Designing a nanobody against a YdhG-like domain-containing protein

A tyrosine on one helix of the target, a YdhG-like domain-containing protein, meets all three binding loops (CDRs) of the starting nanobody. All structures and binding outcomes here are computed rather than measured.

Target: MKSTALIPSEYIAQLPEDRKAPIQKLRQTILERLDPKFQECINYGMLGYVVPFTIYPDGYHCNPKLPLPFMNLASQKNFIAVYHLGMYAKKEILDWFVAEYPKHCKTKLDMGKSCIRFKKMEDIPYELIGQLATKLSVDEWIAIYESQIKKEK

Starting nanobody: QVQLVESGGGLVQAGGSLRLSCAASGSIALFTEVGWYRQAPGKQREVVATSNLIGTTKYADSVKGRFTISRDNDKNTVDLQMNNLKPEDTADYYCRAERTYLVDPAINYWGQGTQVTVSS

The predicted pose of the binder on its target:
């Protein structure tokens, strides 16, 4: 859902009732496991987890007025989407996630162009998402971003 | 910048087989989608087969059961095995690779194409 919310609690308050608890649990899971140097915000109309400008002043190359993104969490019409840019930038993280997924979920892994999709609220693998959130520190993410993504034409 | 070079096209009799290969100049392991497209004379380019980064494949209805896409991330190749070829498969075949992050516009890489002609 693309939201007009300005803060995370406002975003969650606007969700359909059946999406509030799963999103809040995912949000809490990410916040508990994420490198504390990442900052939670609203960006792209979603819950966002970014490298703040105080740490990375250049911002995101696609739009330098926005901070460098790392993760996003959104309730979409038909699924909950979890975005993790590190997984799309480092093969080892992608391979790990694909290998671990069936240990946590009985459903088939469903990935969109840039996100993981969860269509059934009862099938969300919170522990696995928490482990995914630990995969890169802010410093590691900046290094990968600069070496692989920022330079990609 | 990744460059894509197709090979394996040519002239073949109906009912025959061809294997197209797309060699990438760099790693394709993290491309969000790779695939084959084709364009017959006077027609729009259409999707033939795709494979996403976790190996999920999709095929055009007109080629299901006859064509198989395969992706080798170690060799950085995307192949299309084409069996039981028909004259209507005659086209220029193009390799495509796509990279997408978050909600940004996709970055697309296209090969120059390889011609397939299926004679009746």
């Amino acid at each position: 859902m693309k939201s007009t919310a300005l803060i995370p609690s406002e975003y969650i308050a606007q969700l359909p009732e059946d999406r509030k608890a799963p999103i809040q649990k995912l949000r809490q899971t990410i916040l508990e496991r994420l490198d504390p140097k990442f900052q939670e915000c609203i960006n792209y109309g979603m819950l966002g987890y970014v490298v703040p400008f105080t740490i990375y002043p250049d911002g995101y190359h696609c739009n330098p007025k926005l901070p460098l993104p790392f993760m996003n969490l959104a309730s979409q019409k038909n699924f909950i989407a979890v975005y993790h840019l590190g997984m799309y930038a480092k093969k080892e993280i992608l391979d790990w996630f694909v290998a671990e997924y069936p240990k946590h979920c009985k459903t088939k892994l469903d990935m969109g162009k840039s996100c993981i999709r969860f269509k059934k609220m009862e099938d969300i693998p919170y522990e696995l998402i928490g482990q995914l959130a630990t995969k890169l520190s802010v410093d590691e993410w900046i290094a990968i971003y600069e070496s692989q993504i920022k330079k990609e034409k | 910048q990744v460059q894509l070079v197709e090979s394996g096209g040519g002239l073949v009799q109906a009912g025959g087989s061809l294997r197209l290969s797309c060699a990438a100049s760099g790693s394709i392991a993290l491309f969000t989608e790779v695939g084959w497209y084709r364009q017959a004379p006077g027609k729009q380019r259409e999707v033939v087969a795709t494979s996403n980064l976790i190996g999920t494949t999709k095929y055009a209805d007109s080629v299901k059961g006859r064509f198989t896409i395969s992706r080798d991330n170690d060799k950085n190749t995307v192949d299309l095995q084409m069996n039981n070829l028909k004259p209507e498969d005659t086209a220029d075949y193009y390799c495509r690779a796509e990279r997408t992050y978050l909600v940004d516009p996709a970055i697309n890489y296209w090969g120059q194409g390889t011609q397939v002609t299926v004679s009746s």

Numbering is sequential along each chain, not by an antibody scheme. Target residues take a letter and number, so that tyrosine is Y88, while binder residues go by position. The parent sequence is always the best design so far.

1. Do L to G at position 30, L to V at position 53 and V to L at position 103 weaken the interaction? The old residues touch, respectively, the Y88–L94 stretch, Y88 and L94, and Y44. Result: No, the predicted interaction tightens, and this mutant becomes the parent sequence. Glycine gives up most contact, valine adds M111, and leucine stays on Y44. Framework position 74 gains a salt bridge to K91, and position 104 a hydrogen bond to Y44. Less bulk in CDR1 and CDR2 may let the binder settle better.

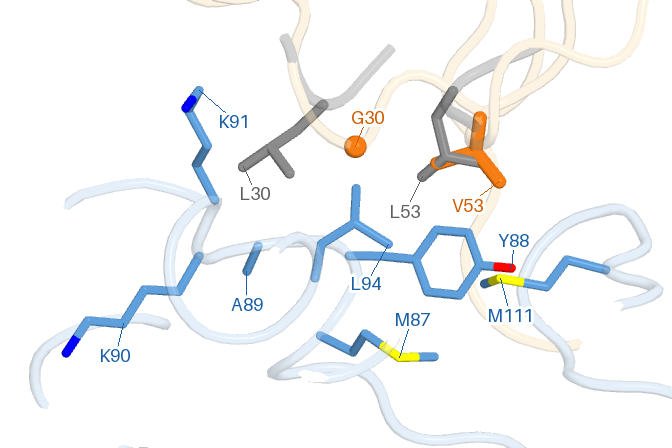
L to V at position 53 and L to G at position 30 are shown near Y88, L94 and M111, with old side chains gray, new ones orange and target residues blue. The close-ups each come from a single predicted structure, whose polar contacts are dashed; the text counts only contacts that most of the models share.

2. Might R to E at position 99, Y to H at position 101 and D to L at position 104 make a weaker binder? In CDR3, arginine pairs with E152, tyrosine lies against L85, Y88 and I149, and aspartate hydrogen-bonds to Y44 and Y60. Result: Yes, a far weaker one is predicted. No reliable pose emerges, though an acid facing E152 and the loss of aspartate's hydrogen bonds are plausible causes.

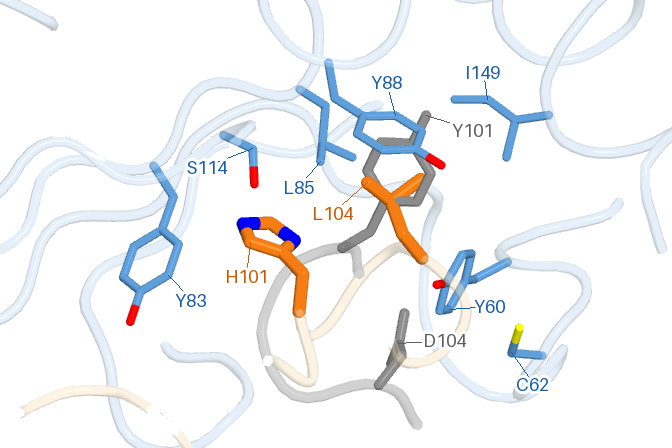
Y to H at position 101 and D to L at position 104 appear with Y60, L85 and Y88.

3. Is there any benefit from G to L at position 30, R to L at position 99 and L to T at position 102? Glycine grazes Y88, arginine bonds to E152 and Y88's backbone, and leucine nestles among Y44, P69, N72, Y83 and L85. Result: None, they are a predicted liability. Position 30 gains contacts, but arginine's bonds vanish, and threonine loses P69, N72 and L85, probably underfilling that pocket.

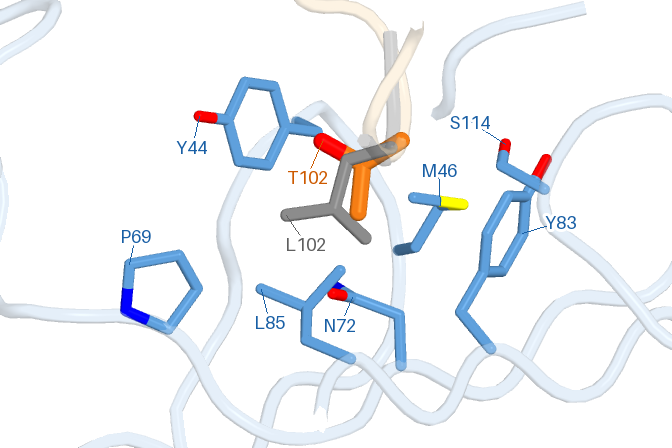
L to T at position 102 is drawn among Y44, Y83 and L85.

4. Do F to M at position 31 and T to A at position 57 weaken binding? The CDR1 phenylalanine only brushes E152, and the CDR2 threonine has no lasting target contact. Result: No, they strengthen predicted binding, and both join the parent sequence. Methionine also just brushes E152 and alanine stays clear, so contacts do not explain the gain.

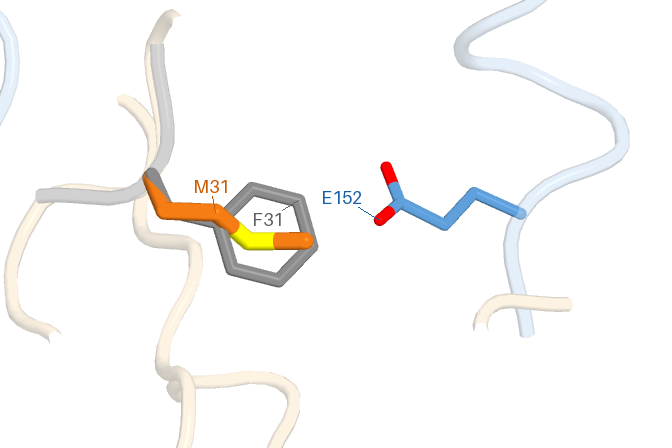
F to M at position 31 is shown beside E152.

5. Do T to S at position 32, I to T at position 54 and Y to W at position 109 weaken the interaction? Threonine touches Y88 and K113, isoleucine rests on L109 and M111, and tyrosine hydrogen-bonds to E152. Result: No, the modelled interaction tightens, and this mutant becomes the parent sequence. Serine hydrogen-bonds to the backbone of K113 and tryptophan to that of K153, while position 54 keeps its partners. The new bonds may help, though no swap is tested alone.

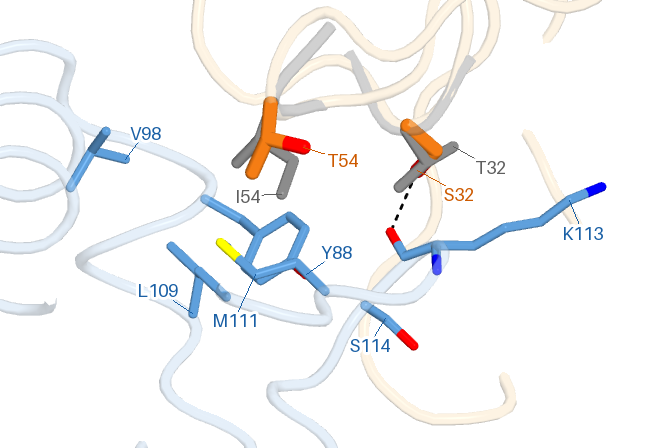
I to T at position 54 and T to S at position 32 appear with L109, M111 and K113.

6. Would G to V at position 30, S to Y at position 32 and D to K at position 104 make a weaker binder? Glycine skims Y88, serine bonds to K113, and aspartate meets Y44, Y60 and C62. Result: Yes, much weaker in the prediction. Both CDR1 residues add contacts, but lysine retains only C62, and position 101 leaves L85 and Y88. Lysine probably fits poorly because it cannot accept hydrogen bonds from the tyrosines.

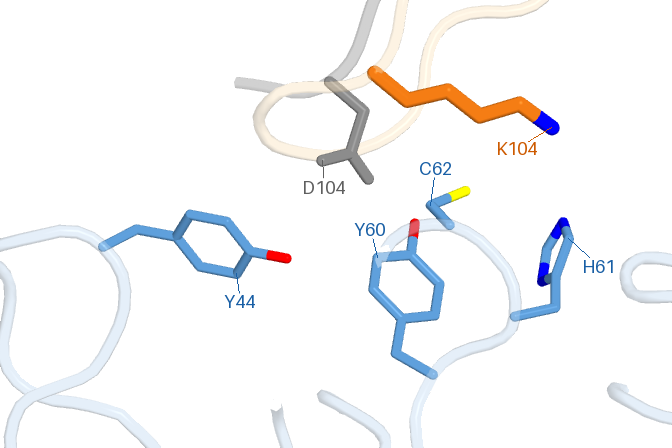
D to K at position 104 is drawn with Y44, Y60 and C62.

7. Does binding benefit from G to I at position 30, Y to L at position 101 and I to E at position 107? Glycine grazes Y88, tyrosine spans L85, Y88, A89 and I149, and isoleucine lies along E152 and K153. Result: No, they are a large predicted liability. Position 30 reaches Y88 and A89, but leucine keeps only I149, and glutamate hardly meets K153. The ring's breadth is probably missed, and E152 may repel the acid.

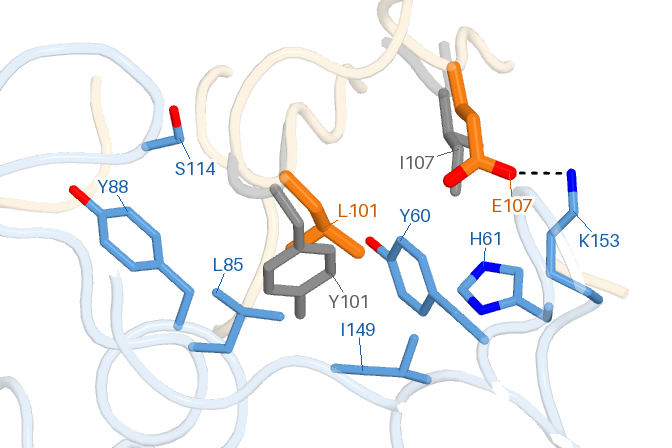
Y to L at position 101 and I to E at position 107 appear with Y88, I149 and K153.

8. Do A to V at position 29, V to F at position 53 and D to Y at position 104 weaken binding? Alanine touches K91, valine sits among Y88, L94 and M111, and aspartate bonds to Y44 and Y60. Result: Yes, predicted binding falls sharply. The binder cannot be placed with confidence. Every swap adds bulk, so crowding is a possible cause.

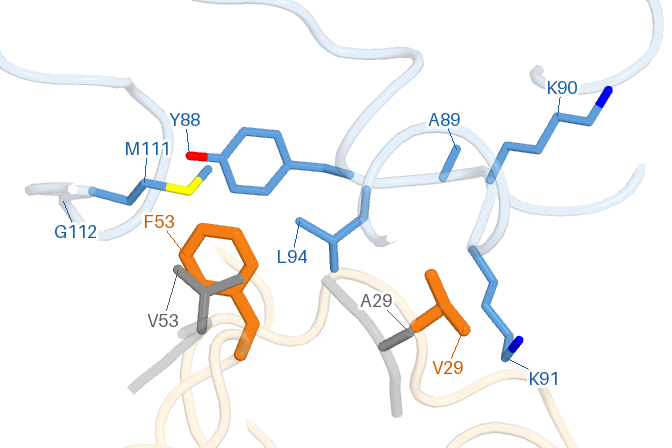
V to F at position 53 and A to V at position 29 are shown near Y88, K91 and M111.

9. Do D to W at position 104 and W to Y at position 109 weaken the interaction? Aspartate bonds to Y44 and Y60, and tryptophan to K153's backbone. Result: Yes, the computed interaction weakens greatly. Position 104 keeps only C62, position 102 loses its backbone bond to S114, and position 109 bonds to E152. Tyrosine serves at position 109 in earlier parent sequences, so losing aspartate is the likelier cause.

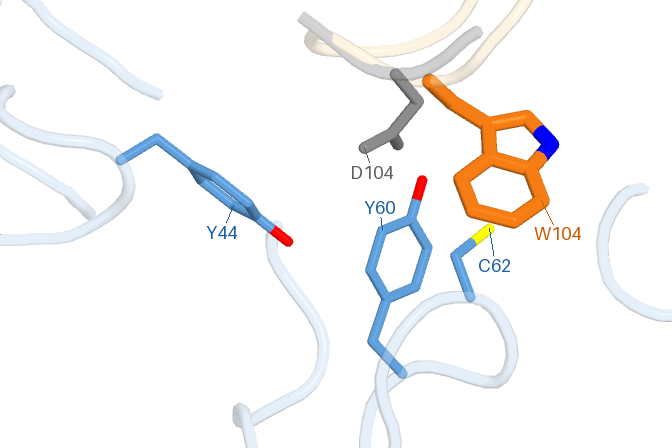
D to W at position 104 appears beside Y44, Y60 and C62.

10. Might S to Y at position 32, N to M at position 52 and T to W at position 56 make a weaker binder? Serine bonds to K113's backbone, while the CDR2 pair lightly touch M111 and K108, respectively. Result: Yes, a far weaker one is expected. Tryptophan settles on K108, but methionine makes no steady contact, tyrosine lacks serine's bond, and position 101 leaves Y88. A ring at position 32 may displace CDR3.

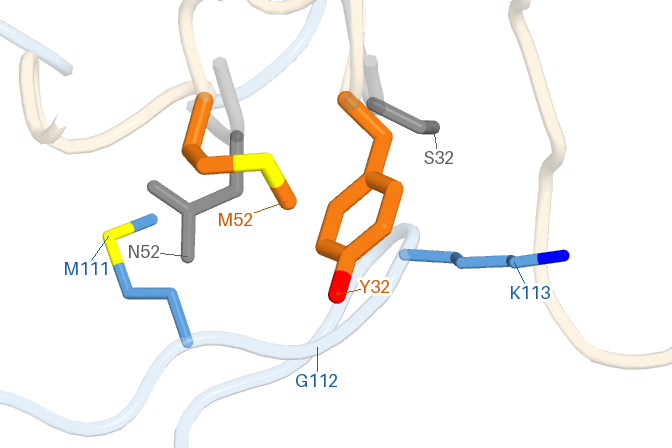
S to Y at position 32 and N to M at position 52 are drawn with M111, G112 and K113.

11. Is anything gained from R to G at position 99, L to E at position 102 and I to R at position 107? Arginine pairs with E152, leucine fills the pocket by Y83, and isoleucine touches E152 and K153. Result: Nothing, they are a severe predicted liability. There is no dependable pose to inspect, but removing a salt bridge and burying charge in a largely nonpolar pocket are both probably costly.

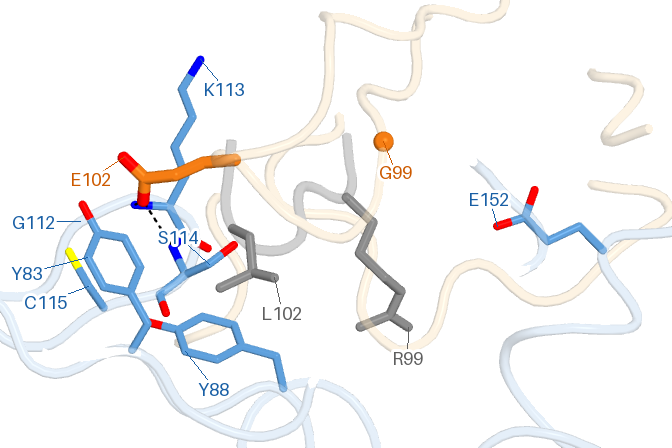
L to E at position 102 and R to G at position 99 appear with Y83, Y88 and E152.

12. Do G to L at position 30, L to I at position 102 and D to N at position 104 weaken binding? Glycine skims Y88, leucine occupies its pocket, and aspartate bonds to Y44 and Y60. Result: Yes, greatly, in the model. Asparagine keeps both hydrogen bonds, but isoleucine loses P69 and the S114 backbone bond. Position 30 spreads along Y88–L94, and position 74 loses its K91 salt bridge. Added bulk, altered branching or lost charge could each contribute.

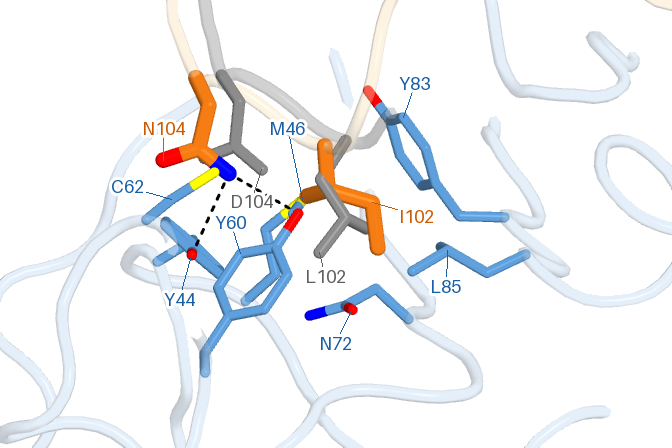
L to I at position 102 and D to N at position 104 are shown with Y44, Y60 and Y83.

13. Do G to N at position 30, L to N at position 103 and I to N at position 107 weaken the interaction? Glycine grazes Y88, leucine rests on Y44 and M46, and isoleucine on E152 and K153. Result: Yes, the predicted interaction is far weaker. Position 30 gains hydrogen bonds to the M87 and Y88 backbone, while positions 99 and 109 lose their bonds to the target's backbone. The other asparagines make only glancing contact, suggesting those sites prefer nonpolar side chains.

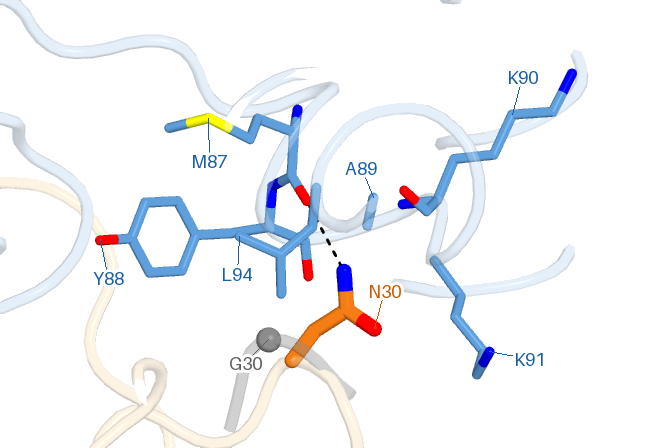
G to N at position 30 is drawn near M87 and Y88.

14. Would T to Y at position 54, D to K at position 104 and I to L at position 107 make a weaker binder? Threonine touches L109 and M111, aspartate bonds to Y44 and Y60, and isoleucine meets E152 and K153. Result: Yes, a much weaker one is predicted. No trustworthy pose results. The charge reversal, shared with mutant 6, is a suspect, though tyrosine may also crowd CDR2.

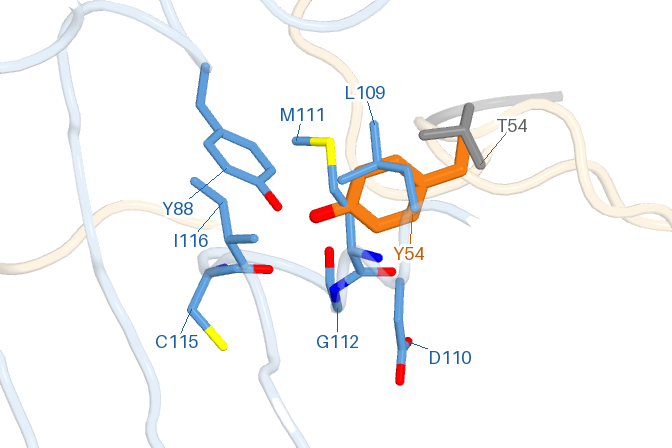
T to Y at position 54 appears near L109 and M111, with the mutant laid onto the earlier design's pose.

15. Is there any benefit from L to E at position 103 and I to F at position 107? Leucine lies against Y44 and M46, and isoleucine against E152 and K153. Result: None, they are a computed liability. Glutamate loses M46 and scarcely reaches Y44, while phenylalanine only brushes H61, C62, E152 and K153. Like asparagine, glutamate seems too polar for position 103.

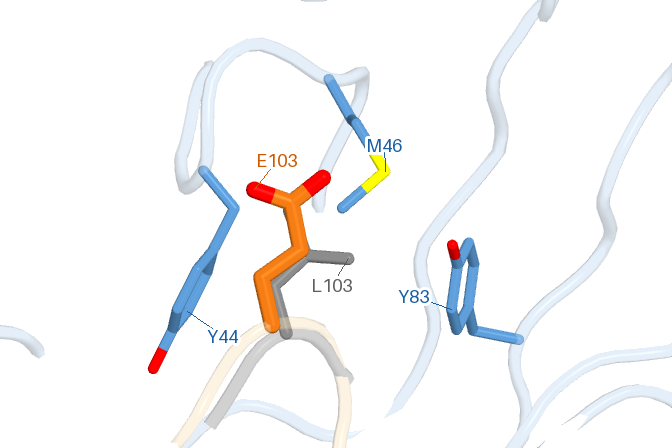
L to E at position 103 is shown with Y44, M46 and Y83.

16. Do G to I at position 30, S to L at position 32 and R to H at position 99 weaken binding? Glycine skims Y88, serine bonds to K113, and arginine pairs with E152. Result: Yes, predicted binding drops steeply. All three new residues touch Y88, but serine's bond and arginine's salt bridge disappear, and position 53 leaves Y88 and L94. Bulk in CDR1 may displace more useful contacts.

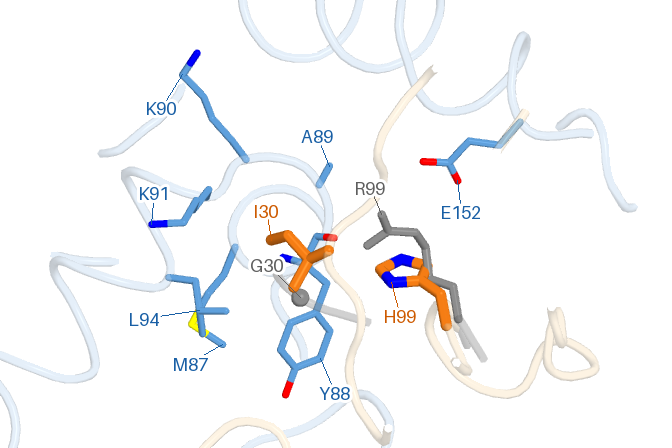
G to I at position 30 and R to H at position 99 appear with Y88, L94 and E152.

The best design is mutant 5, which also carries the swaps of mutants 1 and 4. It is predicted to bind far better than the start, with a confidently modelled interface.

Final nanobody: QVQLVESGGGLVQAGGSLRLSCAASGSIAGMSEVGWYRQAPGKQREVVATSNVTGTAKYADSVKGRFTISRDNDKNTVDLQMNNLKPEDTADYYCRAERTYLLDPAINWWGQGTQVTVSS

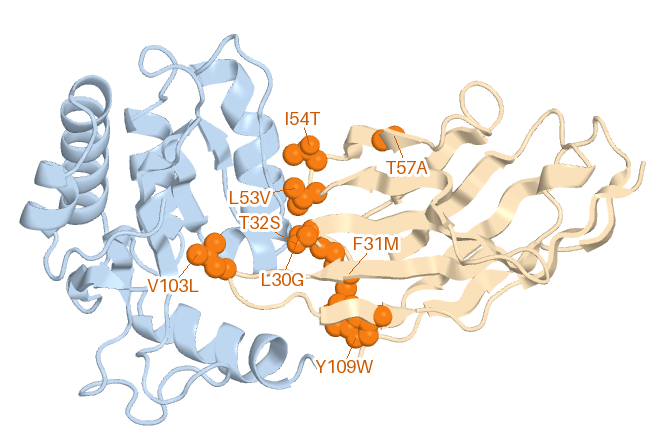
The whole final complex shows the target in pale blue, the binder in pale orange and side chains that differ from the start as orange spheres.

Because swaps come in groups, preferences at single positions are inferences. The predictions favor an interface carried by CDR3: glutamate at position 98 and arginine at 99 pairing with K113 and E152, tyrosine at 101 against Y88, leucine at 102 in the pocket by Y83, leucine at 103 on Y44 and M46, and aspartate at 104 bonding to Y44 and Y60. Isoleucine at 107 and tryptophan at 109 cover E152 and K153.

Around this core they favor small residues: alanine at position 29, glycine at 30, serine at 32, valine at 53 and threonine at 54. They disfavor enlarging these, placing polar side chains at 102, 103 or 107, and replacing the residues at 99, 101 or 104, even when a mutant gains contacts elsewhere.